Engineer: How does a small helical protein grip a surface where charged groups and exposed backbone lie right beside nonpolar side chains? That is the problem posed by this site on bacterial L-fucose mutarotase.

The target sequence is: MLKGIDQRLTAEILHMLMSMGHGDSVLLCDVNHPAAEIARHTVAGKVLHMAGSDLPAAIGALLSLMPLDTFIPEPVQRMKVVGDPEAQLPLFSEIQSVVNEIEGRDVGMGALDRFEFYAAARNCFGVIRTSDSGPYGCFILTKGVINLPPVISVNL

The starting minibinder, 88 residues long, is: SLYKKVNRIVAAEGLRFLYNRYKNLRRFGKRYAKEADKAWELLKEHPAYKKLSPEQKKALEEVKKMFDEEAERVDEKAMERARKRFKQ

Folding the sequences together gives this model.
């Protein structure tokens, strides 16, 4: 392991994060998600694994190194609950808190229906599968740049 | 896939950012359509774009069409949601 790097971040994950450019996205998902099918469409082409992690821990590990985009309103995207698009699962609030704490601001989190989410996921740079077994544990995170002001309008 | 092919085409610095900006804003439907369209205009004027083959340009237009179709569905759902609120 390396000093100062979260132990959940494997060499393959670090390589992928460094290879991503401004505006590239990564899918982070639970064990129920069709990760392999989505990943074959992505630049990485395969599933990367963050074993032994639930979604809040995995997002915390990623965001310890990867900046979120500030040129779009919702650099974090979740899936709407099928059949109940207004549902607010406890996981969604937990992820929002982790993201806001690390970023030091109120970060926009969007919600896509299942079809829209899978379409967006197939256009990610890569896919990271966690050990989280809960439902709707899927999030798309869009990479920004380091050393920018914490809030930037889409009209920039 | 088409997305994977297009991501290789736009690997050039600056071109990739403009492509990503269209992709990431267009999903909001009409709300950010002007900003997204500006990014696509700049992409087509970029020197790296002008060097692309006709086949590569066609692949970019195909994926743009897919983004536009998804954006239209987003707009349709927003309109449907608004109609339900006024009927209640």
């Amino acid at each position: 392991m390396l000093k100062g790097i979260d132990q959940r971040l494997t060499a393959e994950i670090l390589h992928m994060l460094m290879s991503m450019g401004h505006g590239d996205s990564v899918l982070l998902c639970d064990v129920n998600h069709p990760a392999a099918e989505i990943a074959r469409h992505t630049v990485a082409g395969k599933v990367l694994h963050m074993a032994g992690s639930d979604l809040p821990a995995a997002i915390g590990a990623l965001l310890s190194l990867m900046p979120l985009d500030t040129f779009i309103p919702e650099p974090v995207q979740r899936m709407k609950v099928v059949g109940d698009p207004e549902a607010q699962l406890p996981l969604f609030s937990e992820i929002q808190s982790v993201v806001n704490e690390i970023e030091g601001r109120d970060v926009g989190m969007g919600a896509l229906d299942r079809f829209e989410f899978y379409a967006a996921a197939r256009n990610c740079f890569g896919v990271i599968r966690t050990s989280d077994s809960g439902p709707y544990g899927c999030f798309i995170l869009t990479k920004g740049v380091i050393n920018l002001p914490p809030v930037i309008s889409v009209n920039l | 896939s088409l997305y994977k092919k297009v991501n290789r085409i736009v690997a050039a610095e600056g071109l990739r950012f403009l492509y990503n900006r269209y992709k990431n804003l267009r999903r909001f439907g009409k709300r950010y359509a002007k900003e997204a369209d500006k990014a696509w205009e700049l992409l087509k004027e970029h020197p790296a774009y002008k060097k692309l083959s006709p086949e590569q340009k066609k692949a970019l237009e195909e994926v743009k069409k897919m983004f536009d179709e998804e954006a239209e569905r987003v707009d349709e759902k927003a309109m449907e949601r608004a109609r339900k609120r006024f009927k209640q």

Analyst: It has to cover the nonpolar patches while giving polar groups partners to replace the water they lose. Binder helix 2 supplies much of the contact, with help from helices 1, 3 and 5. All structures and effects here come from comparing computed models of the interface, and none is measured. Each step compares one mutation with the working design, the best so far.

Engineer: What does p.Glu70Arg do in binder helix 5?

Analyst: It is strongly disfavored by the calculation. Glu70 only grazes target Ala119, yet with arginine there is no reliable model of the complex. So slight a contact doesn't explain the loss, though the reversed charge or added bulk may matter.

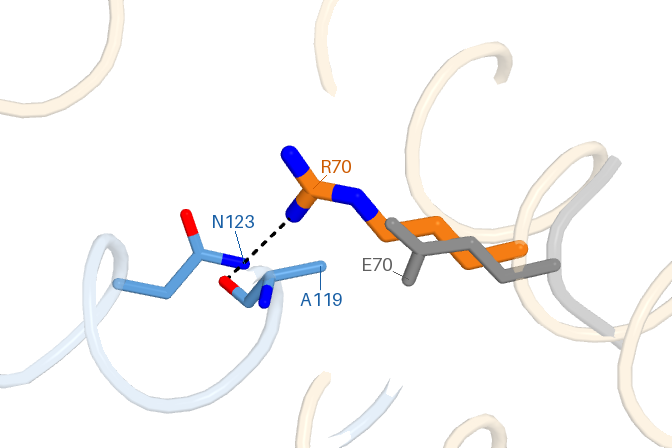
The site of p.Glu70Arg, with the old side chain in gray, the new one in orange, and target Ala119 and Asn123 in blue. Only one of the repeated predictions is pictured each time, with dashes for its possible hydrogen bonds; the description keeps to bonds found in a majority of the models.

Engineer: And p.Tyr3Arg, in helix 1?

Analyst: The calculation disfavors it. Tyr3 rests against target Arg122 and Asn123, while the arginine variant cannot be placed with confidence. Trading a flat ring for a positive charge beside a target arginine plausibly costs packing and adds repulsion.

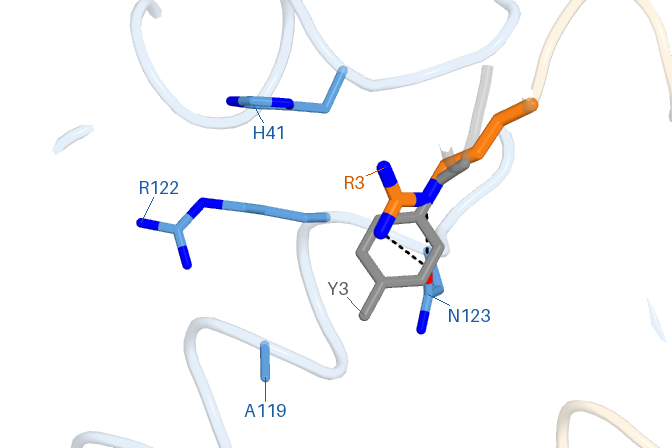
Binder mutation p.Tyr3Arg with target His41, Ala119, Arg122 and Asn123.

Engineer: What about p.Lys4Gly, next door?

Analyst: The calculation is indifferent, so Lys4 stays. Lysine lies against target Thr42, whereas glycine makes a backbone-to-backbone hydrogen bond with target His41. One interaction may compensate for the other.

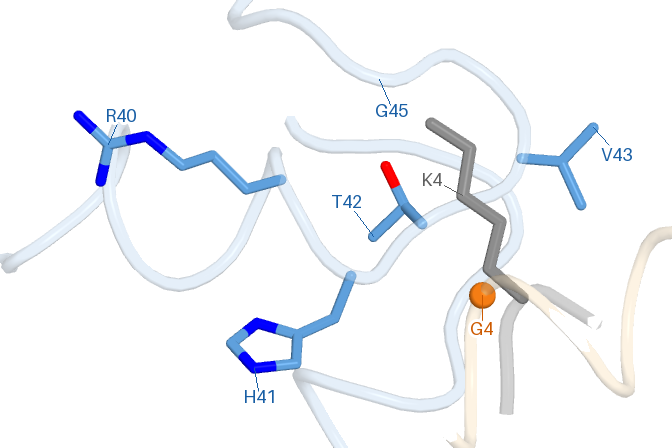
Binder mutation p.Lys4Gly with target Arg40, His41, Thr42, Val43 and Gly45.

Engineer: How does p.Phe28Tyr fare in helix 2?

Analyst: It is strongly favored by the calculation and enters the working design. Phe28 sits against target loop residues Pro73 and Glu74. Tyrosine keeps the proline contact and hydrogen-bonds to both the backbone and side chain of Glu74. The added hydroxyl seems to satisfy the polar edge of this patch, outweighing a lost contact between binder Asn24 and target Ile72.

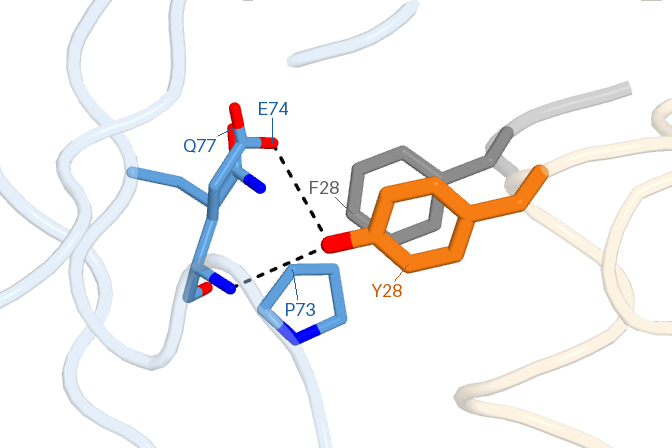
Binder mutation p.Phe28Tyr with target Pro73, Glu74 and Gln77.

Engineer: What happens with the adjacent p.Arg27Tyr?

Analyst: This step is heavily disfavored. Arg27 leans on Ala120 in a target helix, and tyrosine leaves the binder's placement uncertain. The position may need arginine's charge or flexibility, but that contact alone doesn't say which.

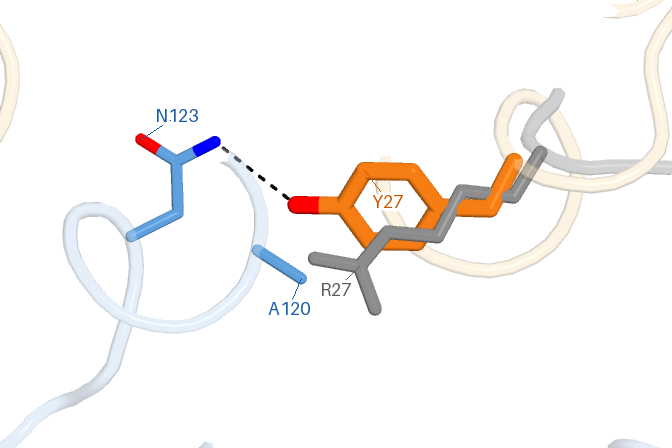
Binder mutation p.Arg27Tyr with target Ala120 and Asn123.

Engineer: And p.Phe17Trp, earlier in helix 2?

Analyst: The calculation favors it, so Trp17 is carried forward with Tyr28. Phenylalanine contacts target His22, while tryptophan reaches both His22 and Phe71. Its larger ring system probably helps by bridging the two target loops. Binder Asn20 also gains packing against target Asp24.

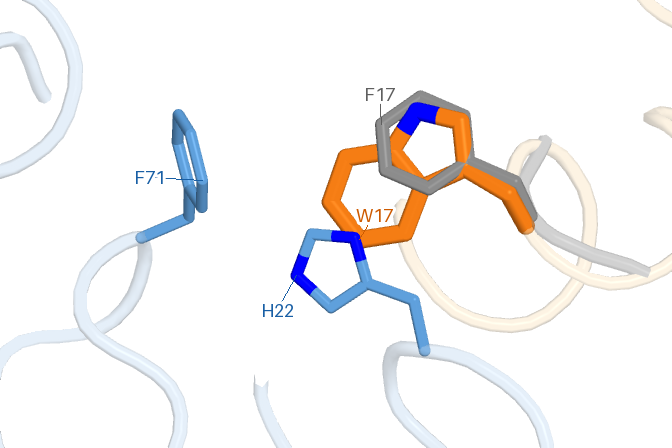
Binder mutation p.Phe17Trp with target His22 and Phe71.

Engineer: What of p.Asn20Asp, one helical turn along?

Analyst: It is sharply disfavored by the calculation. Asn20 nestles against target Gly23 and Asp24, hydrogen-bonding to Asp24 and the backbone of His22. Aspartate yields no dependable complex. Although similar in shape, it lacks the amide's hydrogen-bond donor and would bring a negative charge up to Asp24, a likely mismatch.

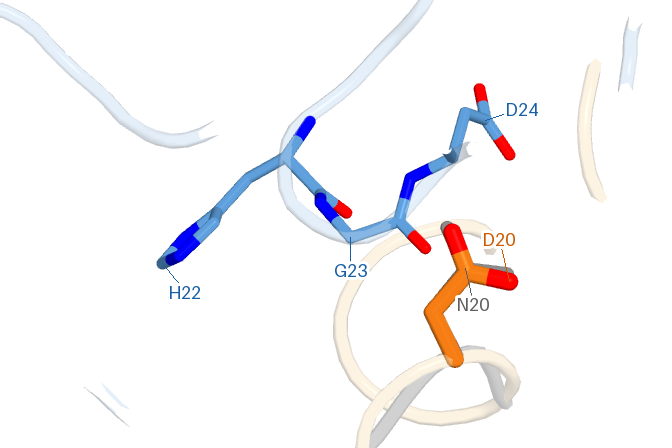
The p.Asn20Asp variant laid onto the earlier design's pose, with target His22, Gly23 and Asp24.

Engineer: How about p.Tyr32Lys, in helix 3?

Analyst: It is neither favored nor disfavored, and Tyr32 remains. Both side chains lie against target Pro73, which suggests that lysine's hydrocarbon stretch can stand in for the ring.

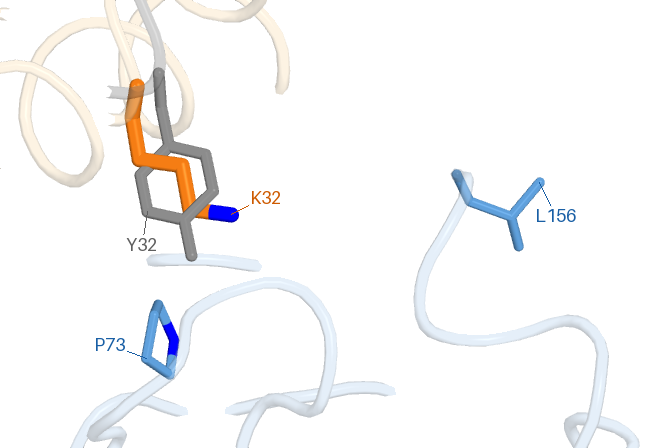
Binder mutation p.Tyr32Lys with target Pro73 and Leu156.

Engineer: Back in helix 2, what does p.Leu25Ile do?

Analyst: The calculation strongly disfavors it. In the working design, Leu25 only brushes target Phe71 and Ile72, yet the isoleucine variant has no trustworthy placement. Those contacts don't account for the result. Branching close to the backbone might disturb the helix or the binder's own packing.

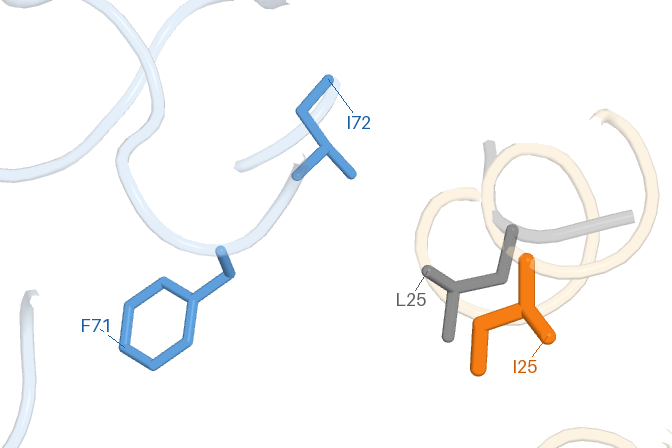
The p.Leu25Ile variant superimposed on the earlier design's pose, with target Phe71 and Ile72.

Engineer: What comes of p.Asn20Ser?

Analyst: Serine is heavily disfavored too. Asparagine's hydrogen bonds to target His22 and Asp24 give way to an uncertain complex. Since serine is neutral, repulsion cannot explain both substitutions here. The likelier common requirement is an amide with enough reach to donate to both partners.

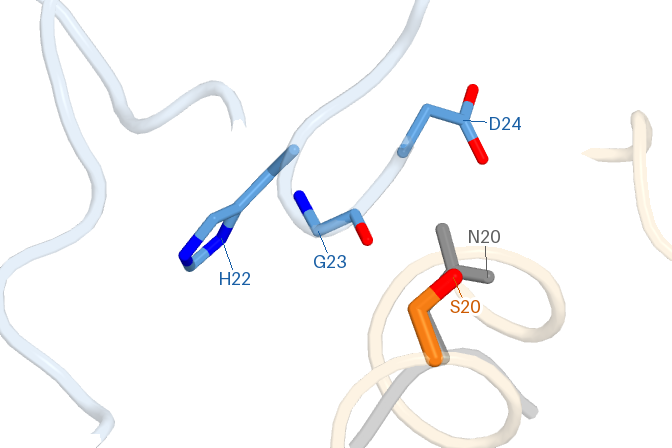
Binder mutation p.Asn20Ser with target His22, Gly23 and Asp24.

Engineer: And p.Arg16Ile, on the same helix?

Analyst: It is disfavored by a wide margin. Arg16 forms a salt bridge with Asp24 on a target strand, and isoleucine gives no convincing arrangement. A short nonpolar side chain cannot replace that charge pairing, which probably explains the loss.

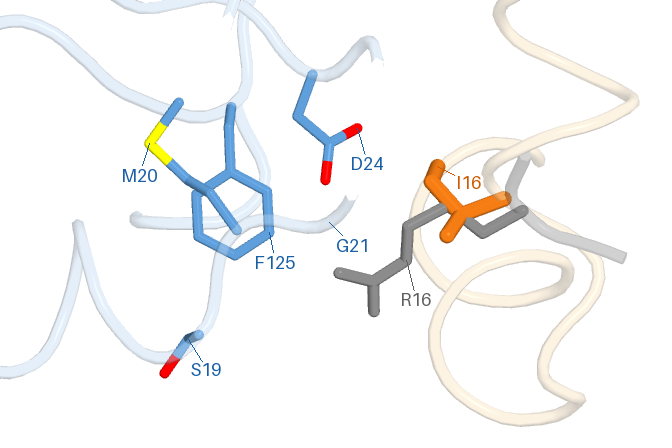
The p.Arg16Ile variant laid onto the earlier design's pose, with target Ser19, Met20, Gly21, Asp24 and Phe125.

Engineer: Where does p.Lys23Thr, also in helix 2, come out?

Analyst: The calculation disfavors it. Lys23 rests on target Asn123, and threonine hydrogen-bonds to it instead, as does binder Tyr19. Binder Asn7 trades its bond to Asn123 for bonds to the backbone of target His41 and Arg122. Meanwhile, binder Asn20 loses its bond to target His22 and its packing against Asp24. The new hydrogen bonds apparently fail to repay those losses.

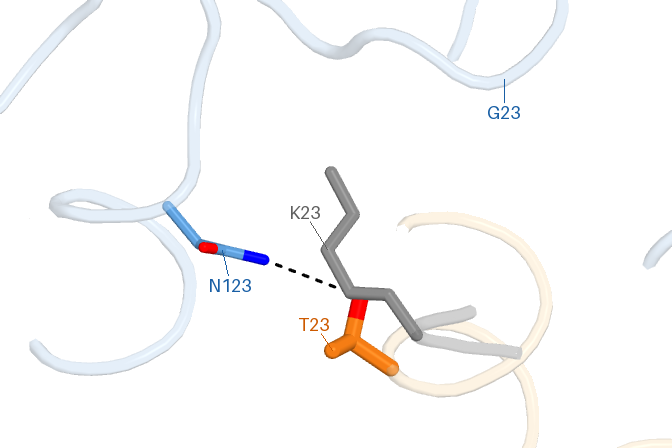
Binder mutation p.Lys23Thr with target Gly23 and Asn123.

Engineer: What is the result for p.Tyr32Gln?

Analyst: That mutation is disfavored. Glutamine scarcely reaches target Pro73, where tyrosine makes a packing contact, and binder Asn20 loses its packing against target Asp24. Given that lysine is tolerated, covering the proline seems to matter more than having an aromatic ring.

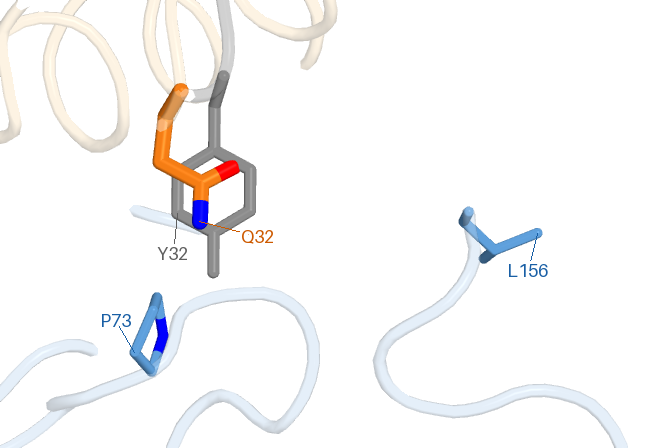
Binder mutation p.Tyr32Gln with target Pro73 and Leu156.

Engineer: And p.Glu70Asp, in helix 5?

Analyst: The calculation shows no real preference, so Glu70 stays. Either acid just skims target Ala119. Set beside the arginine result, this suggests that shortening is tolerated while a long, positive side chain is not.

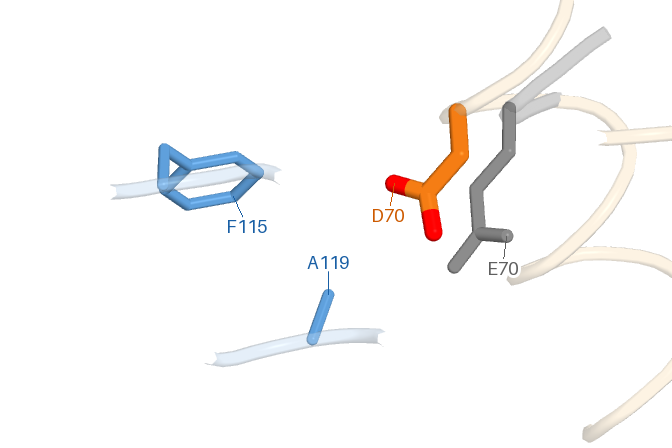
Binder mutation p.Glu70Asp with target Phe115 and Ala119.

Engineer: How does p.Arg16Trp compare with the working design?

Analyst: It is strongly disfavored by the calculation. Tryptophan cannot reproduce arginine's salt bridge to target Asp24, and no reliable complex emerges. With isoleucine also failing, the inference is that neither small nor large hydrophobic groups replace the charge.

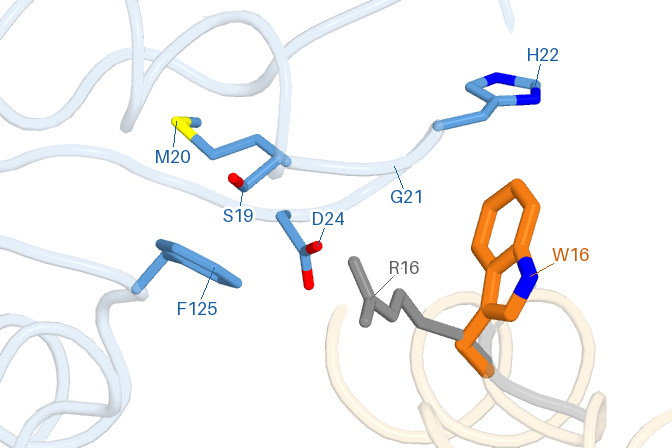
Binder mutation p.Arg16Trp with target Ser19, Met20, Gly21, His22, Asp24 and Phe125.

Engineer: What does p.Asn7Tyr do in helix 1?

Analyst: It is favored by the calculation and joins the working design. Asn7 touches target Val43 and hydrogen-bonds to Asn123. Tyrosine instead lies against target Asp24, Val43 and Phe125, and hydrogen-bonds to Asp24. Its ring appears to suit the nonpolar patch while its hydroxyl serves the acid. Nearby, binder Tyr3 gains a hydrogen bond to the target backbone at Asn123, and binder Lys4 does so at Arg40 and Thr42.

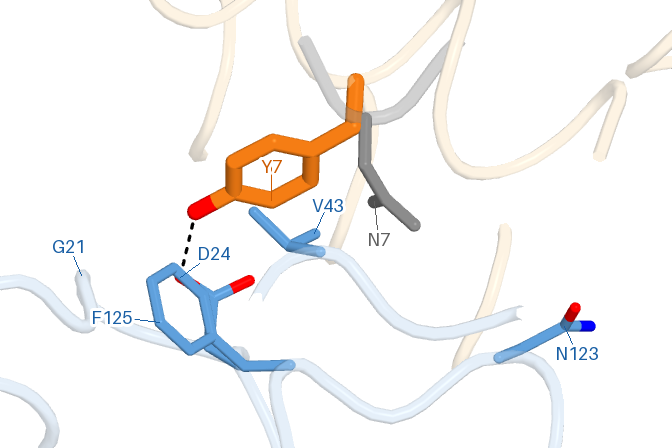
Binder mutation p.Asn7Tyr with target Gly21, Asp24, Val43, Asn123 and Phe125.

Engineer: Which design comes out best overall?

Analyst: The one combining p.Phe28Tyr, p.Phe17Trp and p.Asn7Tyr. The calculation favors it strongly over the start and models its interface with confidence, though whether it really binds is unknown.

Its sequence is: SLYKKVYRIVAAEGLRWLYNRYKNLRRYGKRYAKEADKAWELLKEHPAYKKLSPEQKKALEEVKKMFDEEAERVDEKAMERARKRFKQ

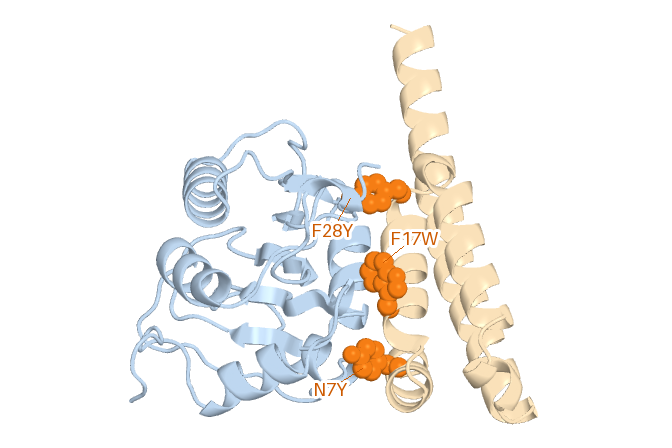
The whole final complex, with the target in pale blue, the binder in pale orange, and side chains that differ from the start as orange spheres.

Engineer: So what does this target want from a binder?

Analyst: The predictions favor surrounding target Asp24 with complementary binder groups: a positive charge from Arg16, an amide from Asn20 and a hydroxyl from Tyr7. They also favor aromatics matched to their surroundings. Binder Tyr7 covers target Val43 and Phe125, binder Trp17 spans target His22 and Phe71, and binder Tyr28 rests on target Pro73 while bonding to Glu74. Binder position 32 seems to need a side chain that can cover that proline, whether tyrosine or lysine. Binder Lys77 keeps its salt bridges to target Asp113 and Glu116, but no step tests their worth.

On the binder, the predictions argue against hydrophobic replacements for Arg16, aspartate or serine at 20, arginine at 3 or 70, tyrosine at 27, glutamine at 32, and the beta-branched substitutions at 23 and 25. They favor added contacts that leave the network around target His22 and Asp24 intact.